Mutational analysis of a minibinder against an Oxalobacteraceae HAD family hydrolase

The starting design is a 92-residue minibinder that lays a four-stranded sheet against a HAD family hydrolase from Oxalobacteraceae. All structures and binding effects described here are predicted by computation, and none has been measured.

Target sequence: MLLFLDIDGVLHPHVVYDQGLLLTHRPALEAVLRALPVVDIVISSTWRTTRTLAELRALFSEDIAPRIVSVTPQWTEVQGDDSWGTYVRQSEIEAWLRANGRPWEEWVALDDQPALFRPFCKNLVRTCAETGLDEATCVTLLERLKPQN

Starting design: SRFNEIFGNKWNVTLLAFDVEGDMVEFDLKFVAKNGGKLVARVTIEKKDGEYTPESELWRKNSKASEKFIEEVREAIEENKEELYDEIMARQ

Backbone model:
């Protein structure tokens, strides 16, 4: 089981006026991850374009940091009409799965931008962009990340 | 296209993607107006007890997409909800 993790609109509101609000929902996410120790994390956030994997790991508690195993590839399509029907975040995730020989592995994406995913993407757990991760979404995430028999 | 016909050939309408979950359909339509205005709407329609309940969300638009165009699209989705639902279900 893999978690593809966005940051903006997930670990904090998508728009942050005060840098002290950055990562305000990290403790809530980490509580879910501590309850499910078999889940590895891949960063899907645009933060990955300006930070190394080591820098991204440093944003998390010492016990969670080693579980952040990778980042998704950056995938850009042509701007304009050709980009209108490209589900960029989902495409980046699926490219990562193929490149790592894991195309059949169960995965969940935690993300505030459903337009970057196909209609009824079963793998998406949507957050509210204005608030980020909340208690109800943590319950949904915990349920979705549990092993299925 | 079939979607052009559903909307009375008022716009060039393209189905970008869809899926079905039980009695719910969700799909993305790109609308192109004659003046070059463009928008994408994600439409969800639930059929329950013979009633069709559409919801739509505007995902993208260009600078030529007027508020009148956006409102006409929202109204047209409501007006054509049954035929839209049935067309998506037929493609399942």
């Amino acid at each position: 089981m893999l978690l593809f993790l966005d940051i903006d609109g997930v670990l904090h509101p998508h728009v942050v006026y005060d840098q002290g609000l950055l990562l305000t929902h990290r403790p809530a996410l980490e509580a879910v991850l501590r309850a499910l120790p078999v889940v590895d994390i891949v960063i899907s956030s645009t933060w990955r374009t300006t930070r190394t994997l080591a820098e991204l790991r440093a944003l998390f508690s010492e016990d969670i940091a080693p579980r952040i195993v990778s980042v998704t590839p950056q995938w850009t399509e042509v701007q304009g009409d050709d980009s209108w029907g490209t589900y960029v975040r989902q495409s980046e995730i699926e490219a990562w799965l193929r490149a790592n020989g894991r195309p059949w592995e169960e995965w969940v994406a935690l993300d505030d931008q459903p337009a970057l995913f196909r209609p009824f993407c079963k793998n998406l757990v949507r957050t509210c962009a204005e608030t980020g991760l909340d208690e109800a979404t943590c319950v949904t995430l915990l349920e979705r990340l549990k092993p299925q028999n | 296209s079939r979607f052009n016909e559903i909307f009375g050939n008022k716009w060039n309408v393209t189905l970008l993607a869809f899926d079905v979950e039980g009695d719910m359909v969700e799909f993305d339509l790109k609308f192109v107006a004659k003046n070059g205005g463009k928008l994408v709407a994600r439409v969800t329609i639930e059929k329950k007890d013979g009633e069709y309940t559409p919801e739509s969300e505007l995902w993208r638009k260009n600078s030529k997409a007027s508020e009148k165009f956006i409102e006409e699209v929202r109204e047209a989705i409501e007006e054509n909800k049954e035929e839209l639902y049935d067309e998506i279900m037929a493609r399942q």

The sheet covers two neighboring patches of the target. One comprises Asp81, Trp84, Gly85 and Tyr87. Here the binder's Lys30, Lys38, Val40, Arg60 and Asn62 gather around Trp84, Lys38 forms a salt bridge with Asp81, and Asp28 hydrogen bonds to Tyr87.

The other patch runs from the target's helical Pro114 and Ala115 into a loop bearing Phe117, Pro119 and Phe120. The binder's Trp59 rests on the helical part, Arg42 and Glu26 hydrogen bond to the backbone, and Asp19, Glu21 and Met24 lie against Phe120. Nearby, binder Glu57 pairs with target Arg126.

Every mutation is in the binder. Each variant is built on and compared with the working design, meaning the best design up to that point.

1. Glu21Val/Arg42Ser is expected to reduce affinity sharply. In the starting design, Glu21 on strand 1 lies against target Phe120, while Arg42 on strand 3 hydrogen bonds to the backbone of target Pro114 and Phe117 and rests on Pro119. The variant cannot be placed reliably on the target. Serine is probably too short to reach those backbone groups, but this pair alone cannot show which mutation is responsible. Neither is kept.

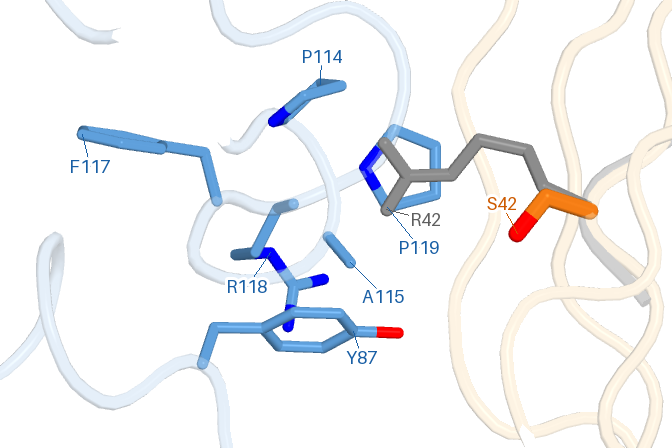
Arg42Ser, with the variant laid onto the earlier design's pose, near target Pro114, Phe117 and Pro119 (old side chain gray, new one orange, target residues blue). In every panel, a dashed line is a polar contact in that particular model; only those that persist from model to model count as bonds in the text.

2. Asn80Lys leaves predicted affinity essentially unchanged. Position 80 is in the binder's second helix, and neither side chain makes a lasting contact with the target. Elsewhere, binder Lys38 stops packing against Asp81 and Arg60 loses its hydrogen bond to the backbone of target Ser83, apparently at little cost. Asn80 stays.

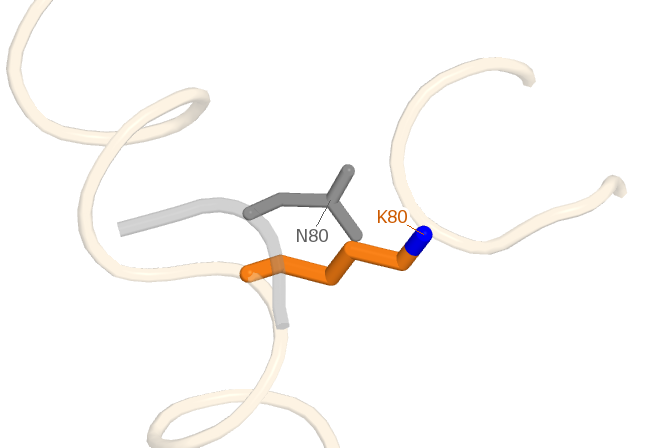
Asn80Lys, with no target residue close enough to be drawn.

3. Arg42Gln is predicted to destabilize the complex severely. The arginine's hydrogen bonds to target Pro114 and Phe117 give way to an uncertain binding position. Glutamine can also donate hydrogen bonds, but it is shorter and uncharged, which suggests that the site needs the reach and the guanidinium group of arginine. The mutation is discarded.

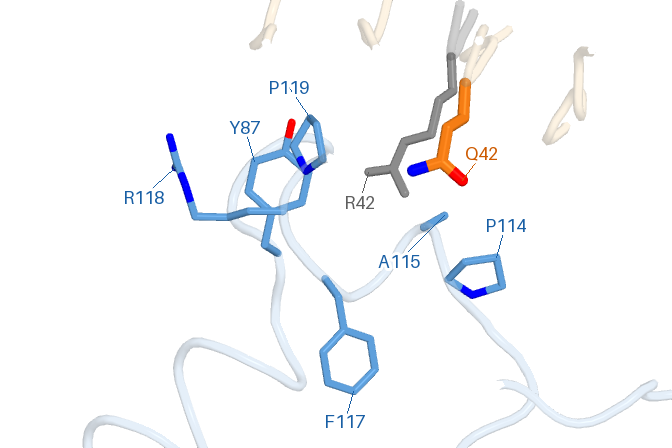
Arg42Gln beside target Pro114, Phe117 and Pro119.

4. Asn4Ser is expected to enhance affinity. Residue 4 lies in the binder's first helix and has no persistent target contact as either asparagine or serine. The differences appear on the sheet: binder Leu16 and Lys61 now touch Trp84 and Thr44 touches Phe120, while Arg60 leaves Ser83 and Trp84. A small shift in how the binder sits may be involved, though the contacts do not show how the mutation would cause it. This variant becomes the working design.

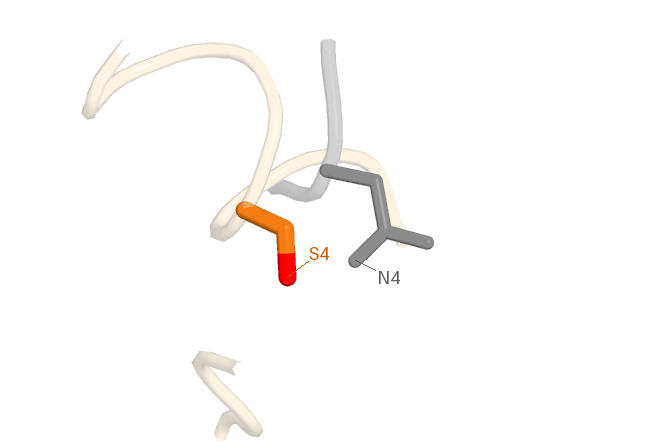
Asn4Ser, which has no target residue near enough to show.

5. With Trp59Gln, predicted affinity is lower. In the working design, Trp59 on strand 4 lies against target Ala115. Glutamine touches Trp84 instead, and binder Asp19 gains a contact with Pro119. The methyl group of Ala115 offers a polar amide little, so the likely cost is the loss of nonpolar cover at that spot. The variant is set aside.

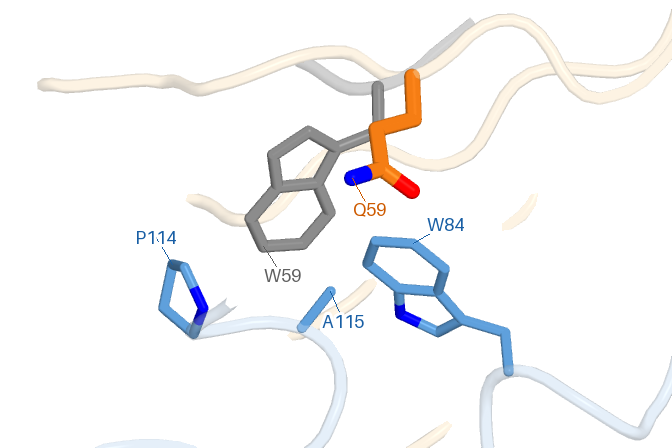
Trp59Gln with target Trp84, Pro114 and Ala115.

6. Lys30Pro/Lys38Asn is predicted to be tolerated, with no clear gain or loss. Both lysines, on strands 2 and 3, lie against target Trp84, and Lys38 also forms the salt bridge to Asp81. Neither replacement keeps a regular contact with the target. These interactions thus seem to contribute little net affinity in the model, as is common for flexible, solvent-exposed lysines. The working design retains both lysines.

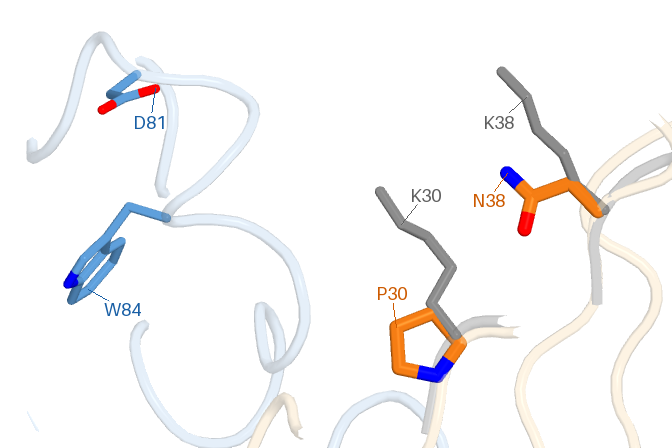
Lys38Asn and Lys30Pro near target Asp81 and Trp84.

7. Glu57Asp is expected to be a much weaker binder. Glu57 on strand 4 forms a salt bridge with target Arg126, and the aspartate forms one too, so the contacts do not account for the drop. One possibility is that a side chain shorter by one methylene reaches the arginine only with poorer geometry. Aspartate is also generally less suited to a strand. Glu57 is retained.

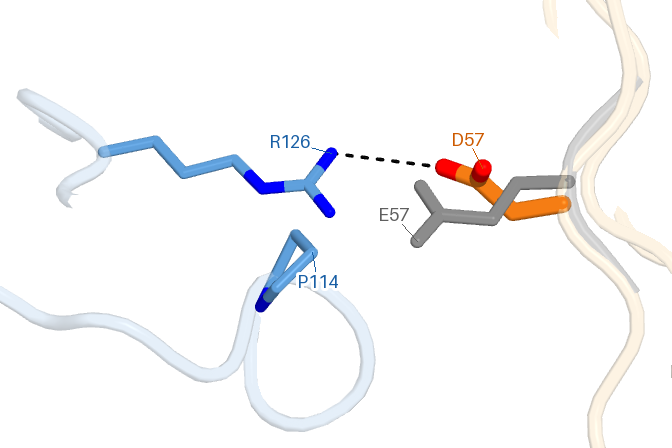
Arg126 and Pro114 of the target alongside Glu57Asp.

8. Arg42Leu is predicted to be highly damaging. No dependable pose is found for the variant. Leucine could in principle replace the arginine's nonpolar contact with target Pro119, but its side chain cannot donate hydrogen bonds to the backbone of Pro114 and Phe117. Hydrophobic contact alone therefore appears insufficient here, and the mutation is dropped.

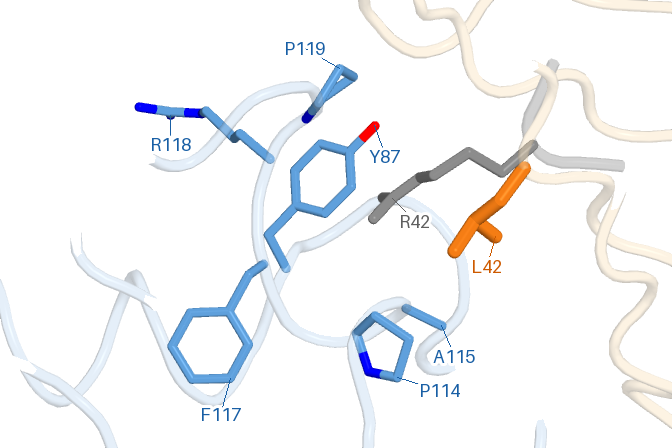
Arg42Leu shown with target Pro114, Phe117 and Pro119.

9. For Glu21Met/Trp59Leu, predicted affinity is higher. Met21 keeps the contact with target Phe120 and gives up the salt bridge that Glu21 makes with target Lys122 in the working design. Leu59 covers both Pro114 and Ala115, where the tryptophan touches only Ala115. In addition, binder Leu16 meets Gly85, Asp19 meets Pro119, and Arg60 returns to Trp84 as Lys61 leaves it.

Both new side chains are plausible partners for nonpolar surfaces: methionine is flexible and pairs well with aromatic rings, and leucine may fit the helical patch more snugly. Their separate contributions are unknown, and both enter the working design.

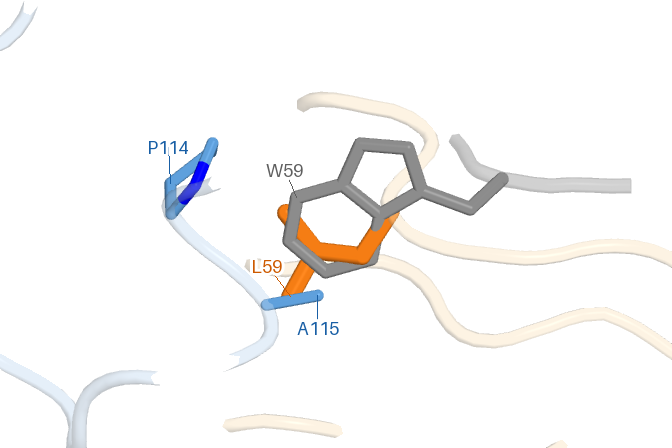
Trp59Leu next to target Pro114 and Ala115.

10. Val25Ala/Glu57Lys is expected to lower affinity greatly. Position 25 on strand 2 only grazes target Phe120 with either side chain. At position 57, the salt bridge to target Arg126 is replaced by two positive charges close together. Binder Asp19, Leu59 and Arg60 lose contact with Pro119, Pro114 and Ala115, respectively, while Asn62 gains Trp84. Repulsion is a likely cause, consistent with the sensitivity of position 57 in variant 7, but a contribution from Val25Ala cannot be excluded. Neither is carried forward.

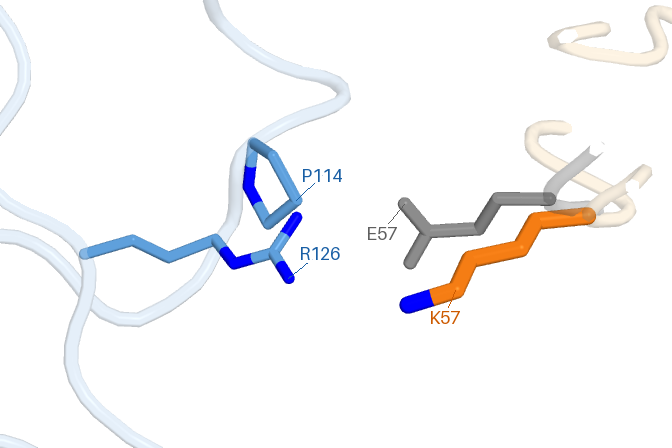
Glu57Lys near target Arg126 and Pro114.

11. Phe27Ile has no appreciable effect on predicted affinity. Phe27 on strand 2 makes only a glancing contact with target Pro119, which isoleucine does not maintain. Binder Arg42 also stops packing on Pro119 but keeps its backbone hydrogen bonds, hinting that these are the more important part of its role. The working design is unchanged.

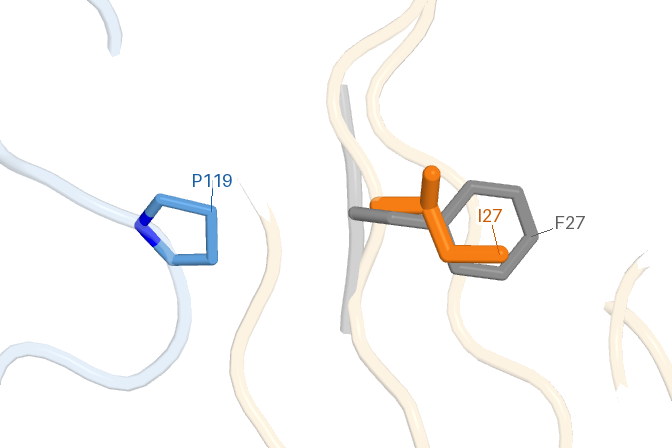
Phe27Ile and target Pro119.

12. Gly37Ala is predicted to be neutral. Position 37 on strand 3 adjoins the binder's Lys38, yet neither glycine nor alanine engages the target. The added methyl group seems to be accommodated without altering the interface, and the mutation is not adopted.

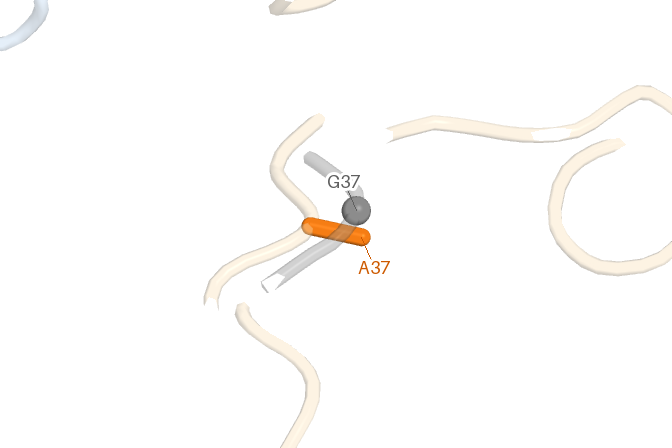
Gly37Ala, with no target residue in drawing range.

13. Arg42Ser, now on its own, is expected to be a far weaker binder. In place of the arginine's contacts with target Pro114, Phe117 and Pro119, the model offers no trustworthy arrangement of the complex. This mutation could therefore account for the result of variant 1, which leaves the effect of Glu21Val unknown. Arg42 stays.

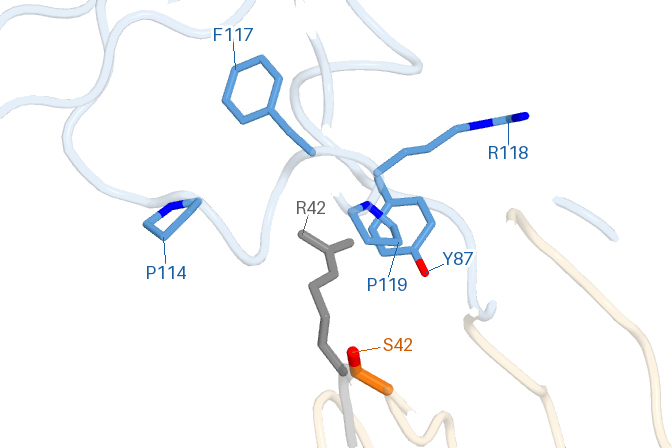
Arg42Ser in the vicinity of target Pro114, Phe117 and Pro119.

14. Lys30Glu is predicted to destabilize the complex. Lys30 lies against target Trp84, whereas glutamate only brushes it. Binder Leu59 and Arg60 lose their contacts with Pro114 and Ala115, and Asp28 gains packing against Tyr87. Since variant 6 gives up the contact between position 30 and Trp84 without a predicted penalty, that loss is an unlikely explanation by itself. The new negative charge, close to target Asp81 and the electron-rich indole ring, is a more plausible one. The lysine is kept.

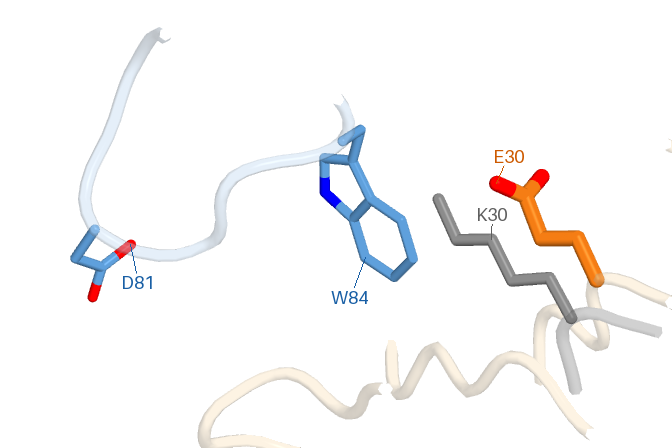
Lys30Glu beside target Asp81 and Trp84.

15. Phe18Ile is expected to reduce affinity. Both side chains at this strand 1 position make only marginal contact with target Arg118 and Pro119, so the interface offers no explanation. The phenylalanine may instead support the binder's own fold, between the target-facing Ala17 and Asp19. It remains in place.

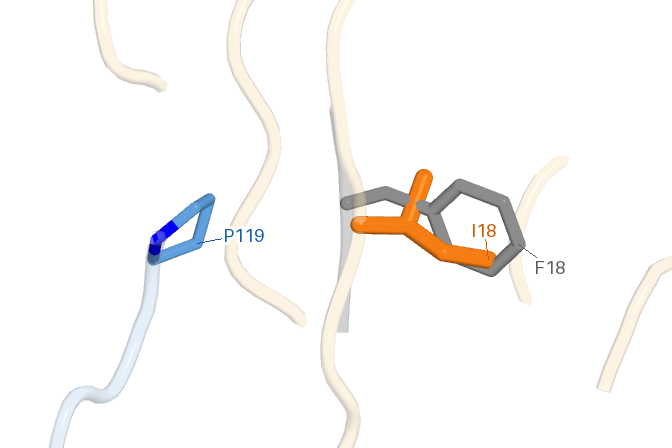
Phe18Ile with target Pro119.

16. With Arg42Asp, predicted affinity is far lower. The variant has no well-defined position on the target. Where arginine donates hydrogen bonds to the backbone of Pro114 and Phe117, aspartate would offer a short, negatively charged acceptor, a poor match for carbonyl oxygens. It is not taken forward.

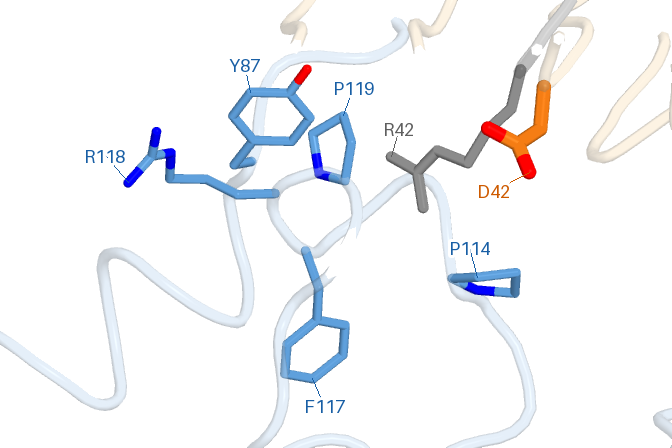
Target Pro114, Phe117 and Pro119 around Arg42Asp.

17. Phe27Leu/Val40Ile is predicted to be tolerated but brings no advantage. Leu27 loses the faint contact with target Pro119, as isoleucine does in variant 11, and Ile40 on strand 3 lies against target Trp84 just as valine does. Binder Arg42 no longer packs on Pro119, nor Arg60 on Ala115. Both swaps preserve hydrophobic character, which may explain the small effect. Neither is retained.

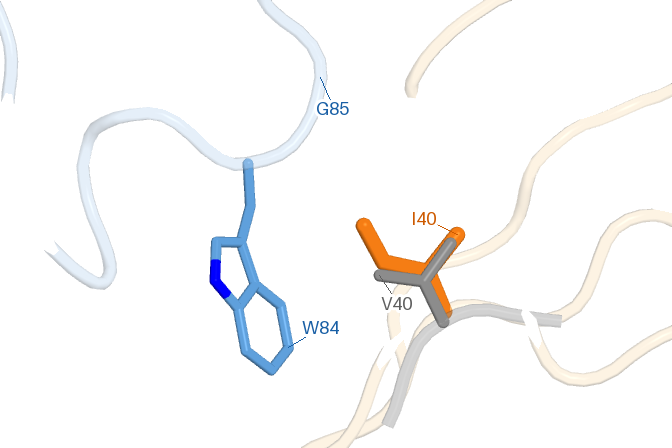
Val40Ile near target Trp84 and Gly85.

18. Lys38Arg/Arg42Trp is expected to be strongly damaging. The binder can no longer be positioned with confidence, so neither the contacts of Lys38 with target Asp81 and Trp84 nor those of Arg42 have identifiable counterparts. Lys38Arg preserves the charge, whereas Arg42Trp puts a rigid, bulky ring in place of the guanidinium. The other results at position 42 make tryptophan the likelier cause, although it is not tested alone. Both mutations are discarded.

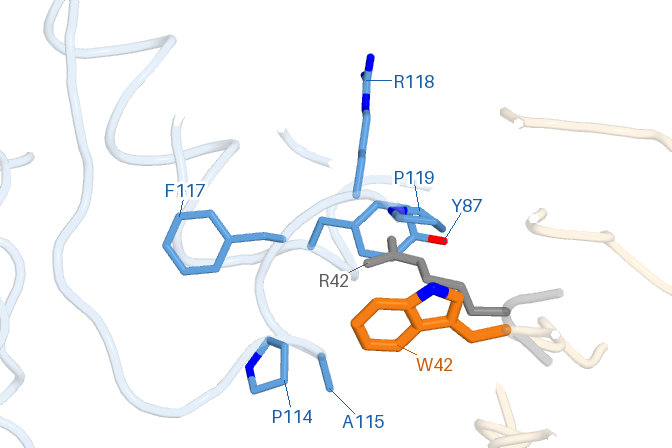
Arg42Trp shown with target Pro114, Phe117 and Pro119.

The best design overall is variant 9, which differs from the start by Asn4Ser/Glu21Met/Trp59Leu. Its predicted affinity is much higher than that of the starting design, and its interface is modelled with confidence.

Final design: SRFSEIFGNKWNVTLLAFDVMGDMVEFDLKFVAKNGGKLVARVTIEKKDGEYTPESELLRKNSKASEKFIEEVREAIEENKEELYDEIMARQ

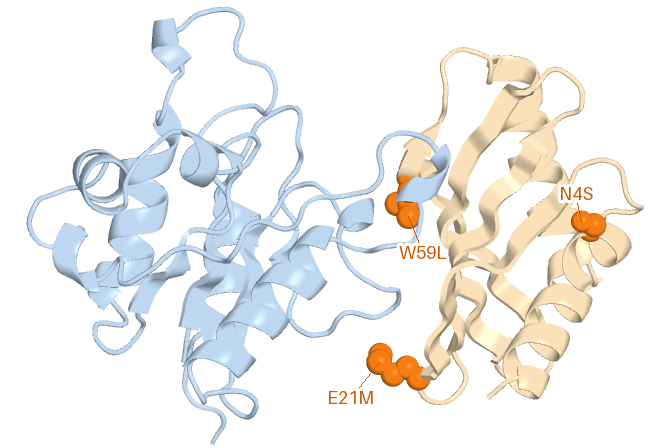
The whole final complex, with the target pale blue, the binder pale orange and side chains that differ from the start as orange spheres.

Against this target, the predictions most clearly favor arginine at binder position 42, donating hydrogen bonds to the backbone of target Pro114 and Phe117. Serine, glutamine, leucine and aspartate each carry a large predicted penalty there. They also favor glutamate at position 57, opposite target Arg126, where even aspartate is costly and a positive charge is probably best avoided.

Around these polar anchors, the predictions favor nonpolar side chains: leucine at 59 over target Pro114 and Ala115 together with methionine at 21 against Phe120, a benefit seen only for the pair. Glutamine at 59 is disfavored. Serine at 4 and phenylalanine at 18 are preferred for reasons the contacts leave unclear. The patch around target Trp84 appears more permissive, accepting isoleucine at 40 and the loss of the lysines at 30 and 38 in the combinations tried, but the predictions argue against glutamate at position 30.